# Nanobody recognition of a Streptomyces acyl carrier protein

The target is an acyl carrier protein from Streptomyces.

Target sequence: MTTDTTPHSRAYDLLASVLSNKFEVPSEAIVPTATFEQLDLDSLAVVELFVVLTEELGIEVQDGEADPDLTLAGVADLIAEAVKP

Starting nanobody, numbered sequentially along the chain: QLQLVESGGGLVQAGGSMRLSCAASGFPDINRMGWHRQAPGKQRELVAKIVRLLARYDDSVKGRFTISRDNTKNTVYLQMNSLKVEDTAVYYCAAAEGPMGYEFDYWGQGTQVTVSS

Predicted complex (target, then binder):
Amino acid sequence: MTTDTTPHSRAYDLLASVLSNKFEVPSEAIVPTATFEQLDLDSLAVVELFVVLTEELGIEVQDGEADPDLTLAGVADLIAEAVKP
Amino acid sequence: QLQLVESGGGLVQAGGSMRLSCAASGFPDINRMGWHRQAPGKQRELVAKIVRLLARYDDSVKGRFTISRDNTKNTVYLQMNSLKVEDTAVYYCAAAEGPMGYEFDYWGQGTQVTVSS
Repeated sequence: MTTDTTPHSRAYDLLASVLSNKFEVPSEAIVPTATFEQLDLDSLAVVELFVVLTEELGIEVQDGEADPDLTLAGVADLIAEAVKP
Repeated sequence: QLQLVESGGGLVQAGGSMRLSCAASGFPDINRMGWHRQAPGKQRELVAKIVRLLARYDDSVKGRFTISRDNTKNTVYLQMNSLKVEDTAVYYCAAAEGPMGYEFDYWGQGTQVTVSS
């Protein structure tokens, strides 16, 4: 079990868990450098992913498209920054 | 020169609406912007912030206030609806450049919002 409690680490673990469990992304493809395009997630799936993540974290998704070039580590950084007080 | 300029404040009756704007000039790469407020005798507190497509709100303003950003102009807006007397404060725009995890580096001079009953 990972014991890292940083906001980035928690955001990444949640992201990885949701990708694996809800979107059935193979665990071997879930690496920090992966992009949504590399995981074959279309824009609807990405919106759904952000909705799931933000509901659990108490933040909101604004209008707009997720950048398809964002890596999973980059997404975790954005989430961690948004949840900080 | 680096500047944050707030506008849009003033006097409004309770239940009314008001939109604040904050224009950032001289900043090549702003990745976070936000609004804070300070009521008389109180500490400055976060109202709302925006990081790329993600926004966070203080619980006291959720459902009433909306932060948005115009990426082409480095301008952030705060739409304030259903205003209450307790929303009376000086509202400050804030911005940050550089790596994630740093606090807001730049602050505007503030704009007064007064909500009368």

All structures and effects on binding described here are computed predictions, not measurements.

## CDR2 and CDR3 at the target's C-terminal helix

With Lys49→Glu in CDR2, the nanobody is predicted to bind far more loosely than the parent sequence, meaning the best design so far. Lys49 hydrogen-bonds to the backbone of target Glu81 and Lys84 and rests against Ala82, whereas the mutant cannot be placed with confidence. The C-terminal end of a helix exposes carbonyl oxygens, which probably welcome an ammonium group and repel a carboxylate.

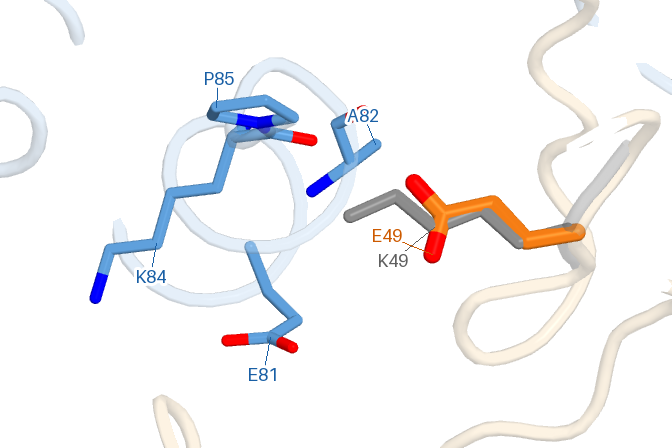
Lys49→Glu is laid onto the parent pose near target Glu81, Ala82 and Lys84, with the old side chain gray, the new one orange and target residues blue. The close-ups each come from a single predicted structure, whose polar contacts are dashed; only those that persist from model to model count as bonds in the text.

The Arg56→Leu mutant has lower predicted affinity than the parent sequence. Binder Arg56 lies against target Ile59, Ala82 and Val83 and hydrogen-bonds to the backbone of Val83 and Lys84. A leucine side chain cannot donate such bonds, which may be why no reliable binding geometry emerges.

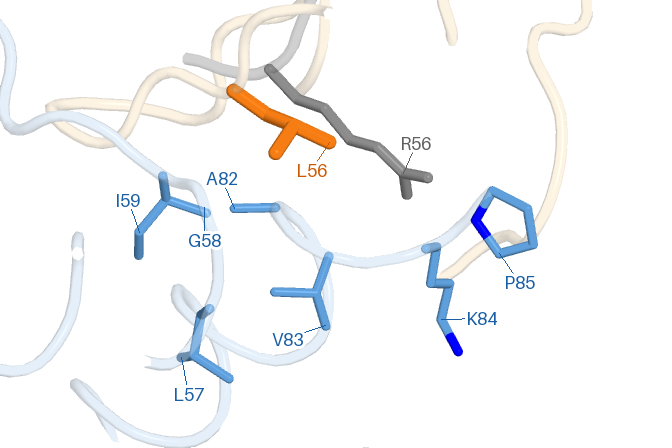
Arg56→Leu is shown with target Ile59, Ala82, Val83 and Lys84.

When Met100→Val is introduced in CDR3, the modelled complex is weaker. Methionine packs against target Glu81, and the shorter, branched valine may not reach as far. The mutant's placement is too uncertain to confirm this.

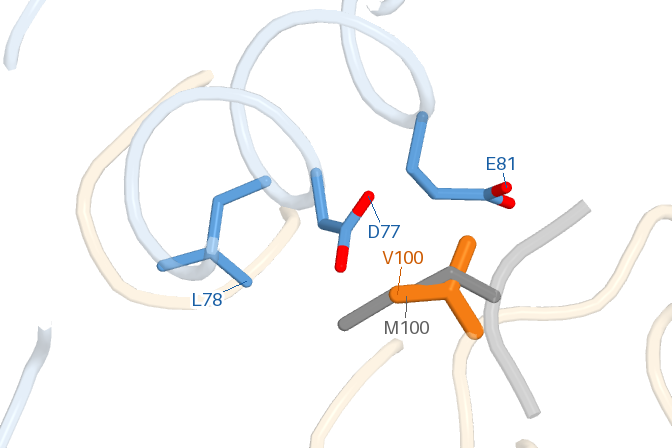
Met100→Val is shown with target Asp77, Leu78 and Glu81.

With Gly101→Leu, the nanobody is expected to bind more loosely. The glycine backbone hydrogen-bonds to target Glu81, while the mutant has no well-defined pose. Leucine adds bulk and restricts the backbone, either of which could hinder the close approach of CDR3.

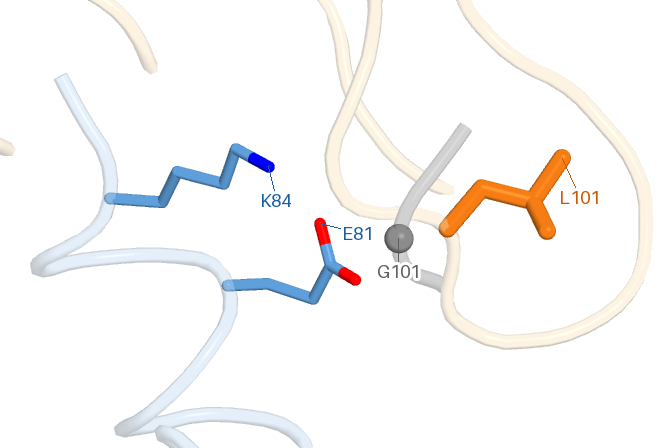
Gly101→Leu is shown with target Glu81 and Lys84.

For Val51→Ser in CDR2, computed affinity falls far below that of the parent sequence. Valine sits against target Glu81, and with serine the docking becomes uncertain. Even beside a charged residue, this position seems to need the nonpolar surface that serine lacks.

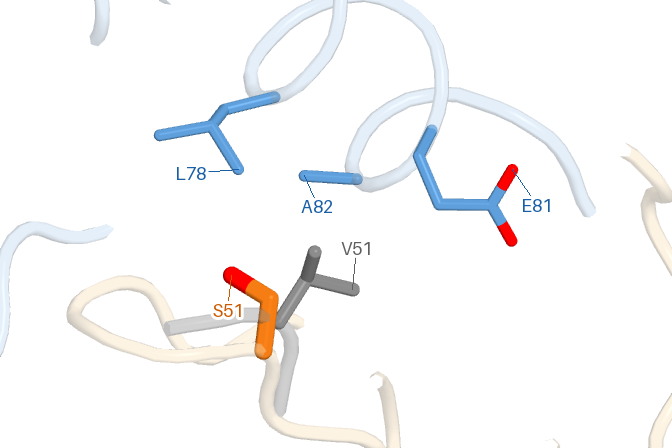
Val51→Ser is laid onto the parent pose near target Leu78, Glu81 and Ala82.

When Arg56→Asn is introduced, the predicted complex is tighter, and this mutant replaces the starting design as the parent sequence. Asparagine keeps the contact with target Ile59. It gives up arginine's other packing and its bonds to Val83 and Lys84, and hydrogen-bonds to the backbone of target Ala82 instead. A compact donor may suit the helix end while losing less freedom on binding than a long, flexible one.

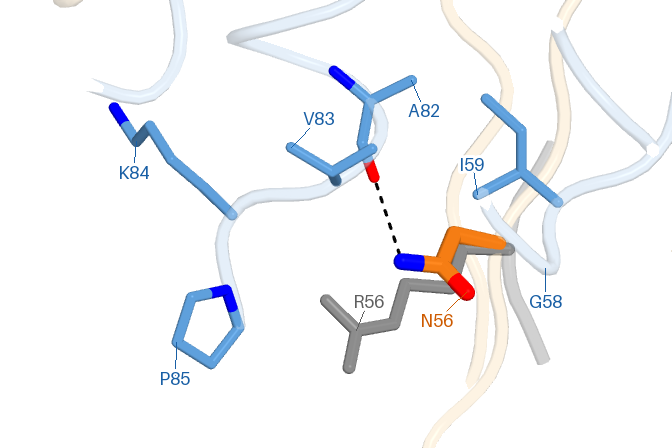
Arg56→Asn is shown with target Ile59, Ala82, Val83 and Lys84.

With Val51→Lys, the nanobody is predicted to bind far more loosely. In the new parent sequence, Val51 nestles against target Leu78, Glu81 and Ala82; the mutant yields no dependable pose. Although lysine could in principle pair with Glu81, this result and the serine mutant both suggest a need for compact, nonpolar packing.

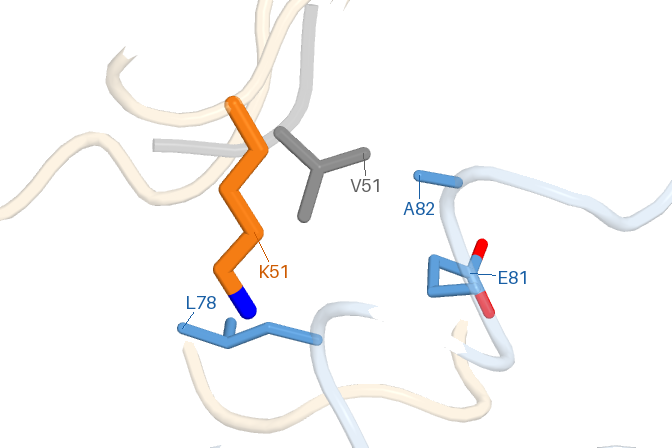
Val51→Lys is laid onto the parent pose near target Leu78, Glu81 and Ala82.

The Asn56→Gln mutant has sharply decreased predicted affinity. Glutamine carries the same amide as asparagine, one methylene farther out, which may spoil the fit against target Ile59 and the Ala82 backbone. Its actual contacts cannot be assigned with confidence.

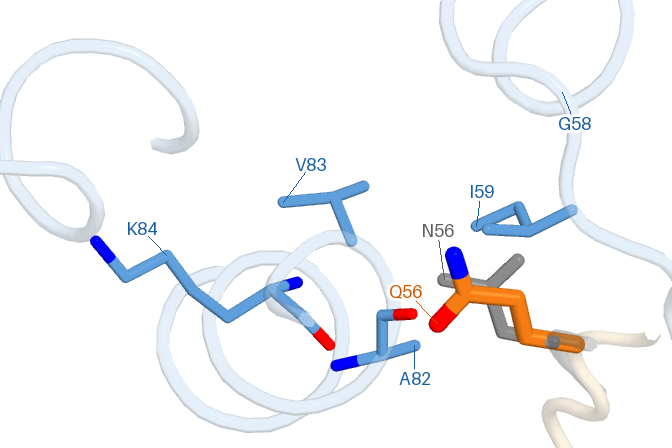
Asn56→Gln is shown with target Ile59, Ala82 and Val83.

## CDR2 beside target Phe50

When Leu53→Ile is introduced, the modelled complex is tighter, and the mutation is carried forward. Both isomers pack against target Phe50 and Val61 and form a main-chain hydrogen bond with Gln62. Isoleucine also reaches target Gly64 and Ala66, so moving the branch nearer the backbone appears to improve the fit at no change in size.

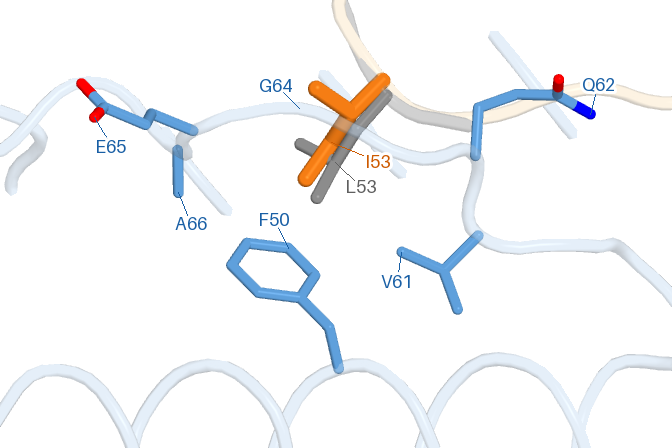
Leu53→Ile is shown with target Phe50, Val61, Gly64 and Ala66.

With Ile53→His, the nanobody is expected to bind far more loosely. Histidine retains target Phe50 and the bond to Gln62 but loses Val61, Gly64 and Ala66. Elsewhere, binder Leu54 gains a contact with target Ile59, while binder Met100 and Gly101 let go of target Glu81. A flat, polar ring probably fits poorly enough to disturb CDR3 as well.

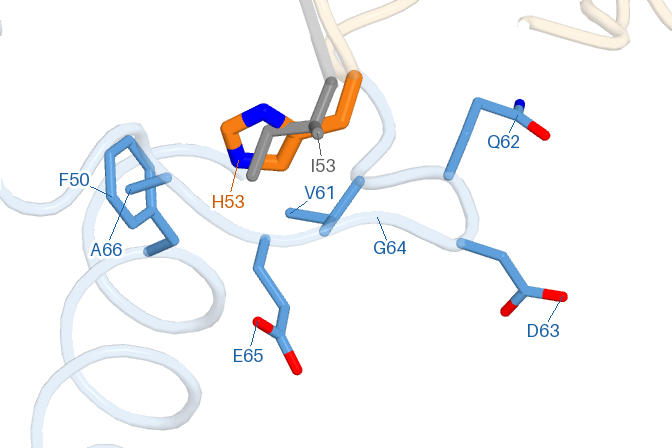
Ile53→His is shown with target Phe50, Val61, Gln62 and Gly64.

For Ile53→Tyr, computed affinity is far below that of the parent sequence. Tyrosine keeps target Phe50, Ala66 and the Gln62 bond, but trades Val61 and Gly64 for Glu65. Binder Met100 loses target Asp77 and Glu81, and binder Gly101 its bond to Glu81. A nearby phenylalanine is apparently not enough to make this a good site for a ring.

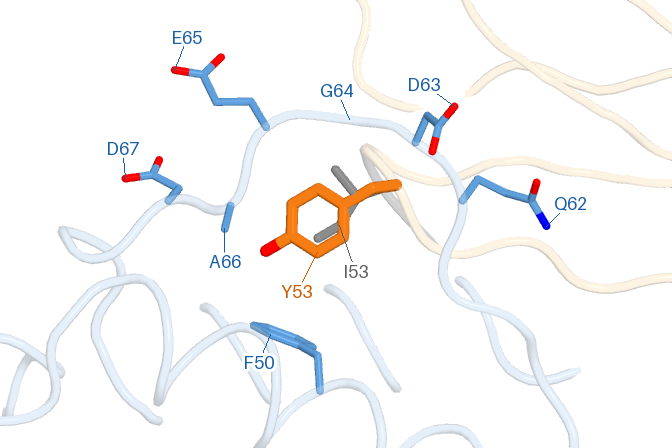
Ile53→Tyr is shown with target Phe50, Gln62, Glu65 and Ala66.

## Hydrogen bonds around the helix end

When Asn56→Met is introduced, the predicted complex is much weaker and its geometry uncertain. Methionine could pack against target Ile59 as asparagine does, but its side chain has no donor for the Ala82 backbone. Like the leucine mutant, it suggests that nonpolar contact alone is insufficient here.

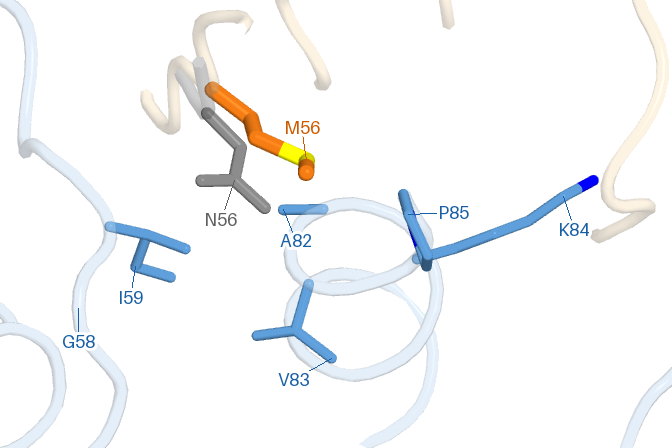
Asn56→Met is shown with target Ile59, Ala82 and Val83.

With Gly101→Arg, the nanobody is predicted to bind more loosely. The glycine backbone bonds to target Glu81 and Lys84 in the parent sequence, whereas arginine only grazes Glu81. Binder Asn31 and the Met100 backbone gain hydrogen bonds to Glu81, and binder Tyr102 meets target Ala80. However, binder Arg32 and Met100 stop packing against Glu81, and binder Val51 leaves target Leu78. The rearrangement seems to cost more than it returns.

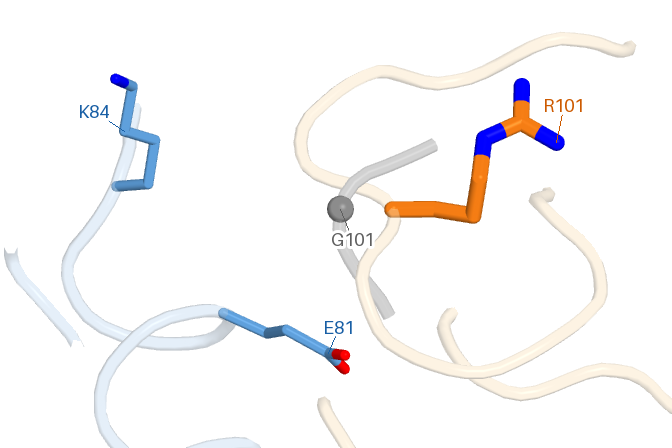
Gly101→Arg is shown with target Glu81 and Lys84.

The Lys49→Asp mutant has greatly decreased computed affinity. It removes the donor to the backbone of target Glu81 and Lys84, and no trustworthy pose remains. Aspartate and glutamate fare alike, which points to the reversed charge or lost hydrogen bonds more than to the length of the acid.

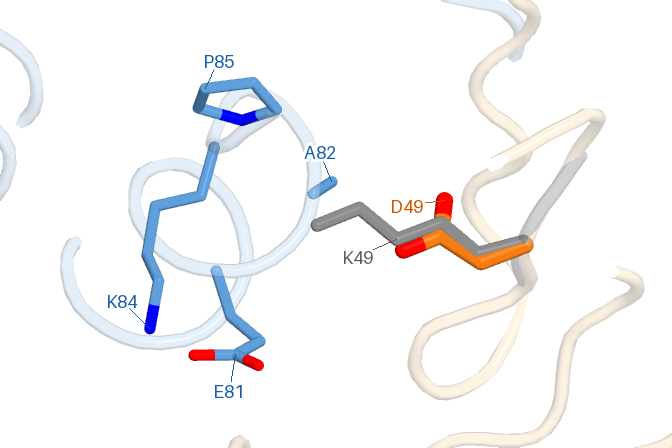
Lys49→Asp is laid onto the parent pose near target Glu81, Ala82 and Lys84.

## The hydrophobic patch between the target's helices

When Leu54→His is introduced, the modelled complex is far weaker. Binder Leu54 lies among target Phe50, Val61, Leu78, Ile79 and Ala82, a nonpolar set of side chains. The mutant cannot be docked reliably, plausibly because histidine's ring nitrogens would shed water without finding new partners.

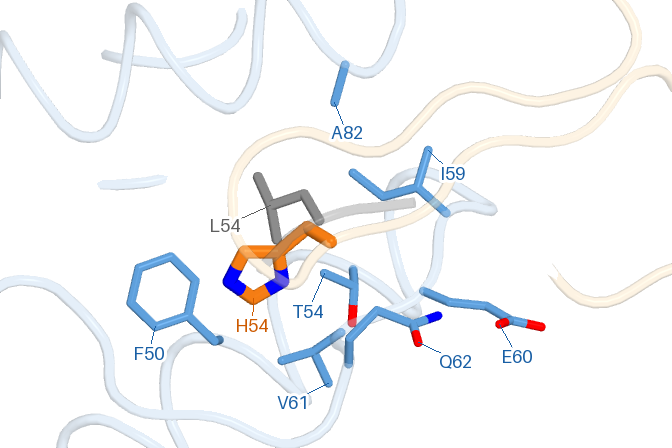
Leu54→His is laid onto the parent pose near target Phe50, Val61 and Ala82.

With Leu54→Gly, the nanobody is expected to bind far more loosely, and its position on the target is unresolved. Glycine leaves nothing to fill the patch that leucine covers and may also slacken CDR2. Together, the mutants at this position argue for hydrophobic bulk.

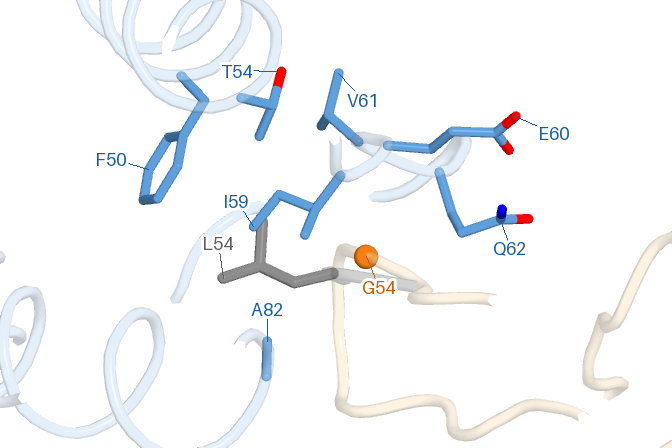
Leu54→Gly is laid onto the parent pose near target Phe50, Val61 and Ala82.

## CDR2 along the target's Ile59–Gln62 loop

For Asn56→Ser, predicted affinity is lower than that of the parent sequence. Serine, like asparagine, touches target Ile59 and hydrogen-bonds to the Ala82 backbone, so the contacts do not explain the difference.

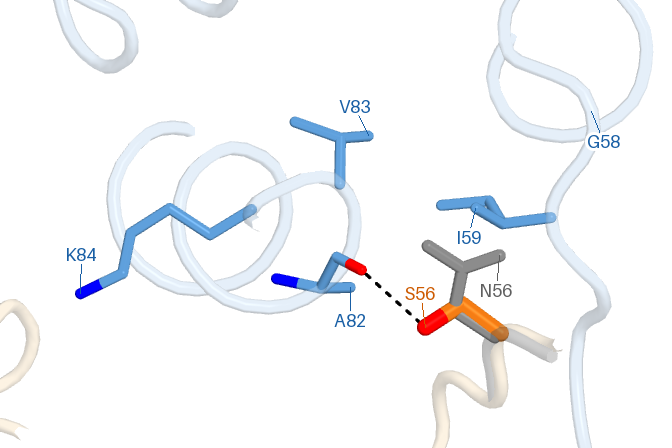
Asn56→Ser is shown with target Ile59, Ala82 and Val83.

When Ala55→Tyr is introduced, the predicted complex is much tighter, and the mutation joins the parent sequence. The main-chain hydrogen bond with target Glu60 and the contact with Gln62 persist, and tyrosine now packs against Glu60 too. Its ring probably covers the methylene groups of these polar side chains while leaving its hydroxyl in water. That gain appears to outweigh the loss of packing between binder Arg32 and target Glu81.

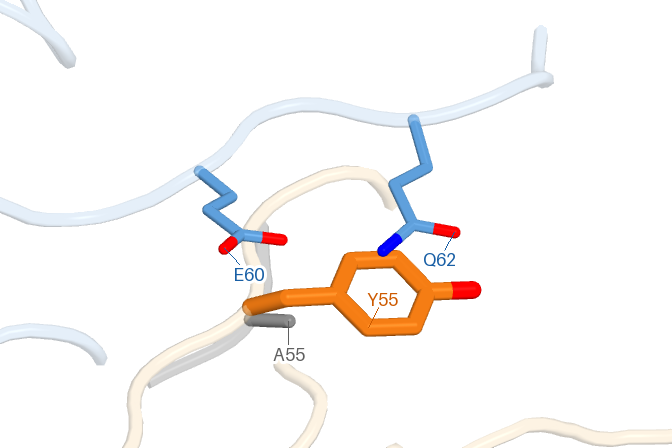
Ala55→Tyr is shown with target Glu60 and Gln62.

With Asn56→Thr, the nanobody is predicted to bind far more loosely, so asparagine stays. Threonine keeps the contact with target Ile59 and the bond to Ala82, and even adds packing against Ala82, but binder Leu54 loses target Val61. The β-branch may nudge CDR2 out of place, although so small a change in contacts only partly accounts for so large an effect.

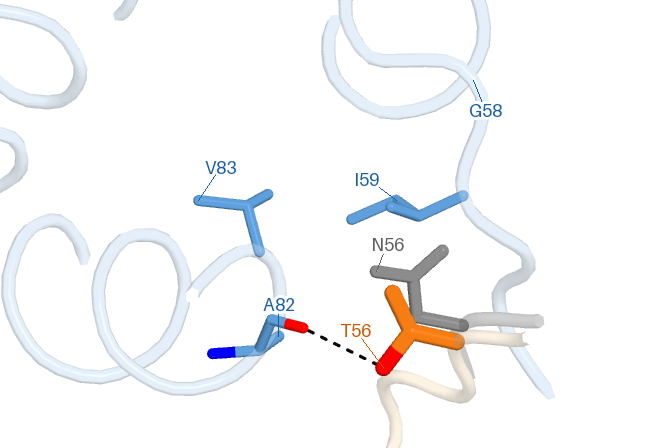
Asn56→Thr is shown with target Ile59, Ala82 and Val83.

## The interface as a whole

The highest-ranked design in the series carries Leu53→Ile/Ala55→Tyr/Arg56→Asn. It is predicted to bind far more tightly than the starting nanobody, and its interface is modelled with confidence.

Final sequence: QLQLVESGGGLVQAGGSMRLSCAASGFPDINRMGWHRQAPGKQRELVAKIVRILYNYDDSVKGRFTISRDNTKNTVYLQMNSLKVEDTAVYYCAAAEGPMGYEFDYWGQGTQVTVSS

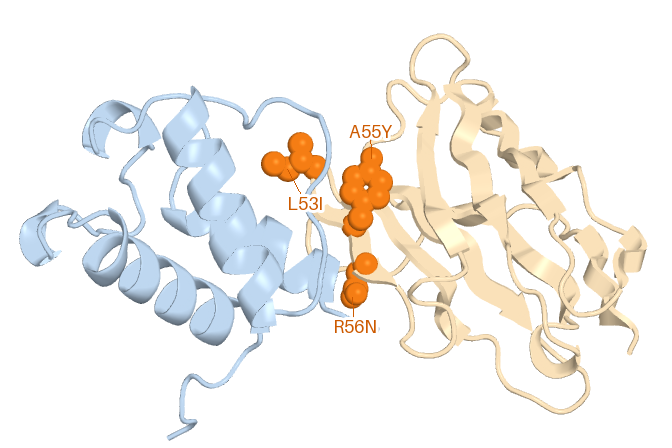
The final complex shows the target in pale blue and the binder in pale orange, with the mutated side chains Ile53, Tyr55 and Asn56 as orange spheres.

The predictions favor an interface carried mainly by CDR2, whose backbone at positions 53 and 55 pairs with that of target Gln62 and Glu60. Aliphatic side chains supply the core: binder Val51 against the C-terminal helix, Ile53 beside target Phe50 and Val61, and Leu54 in the patch between the helices. At binder position 55, tyrosine lying over the target loop is much preferred to alanine.

Around the helix end, the predictions favor well-placed hydrogen-bond donors. These are binder Lys49 for the backbone of target Glu81 and Lys84, and the short amide of binder Asn56 for that of Ala82. Target Glu81 is also held by a salt bridge from binder Arg32, the long side chain of Met100 and the backbone of Gly101.

They disfavor acids at binder position 49, serine or lysine at 51, rings at 53, a polar or missing side chain at 54, valine at 100 and bulk at 101. Position 56 is especially particular: longer, nonpolar and hydroxyl-bearing replacements all rank below asparagine, even those that keep its contacts.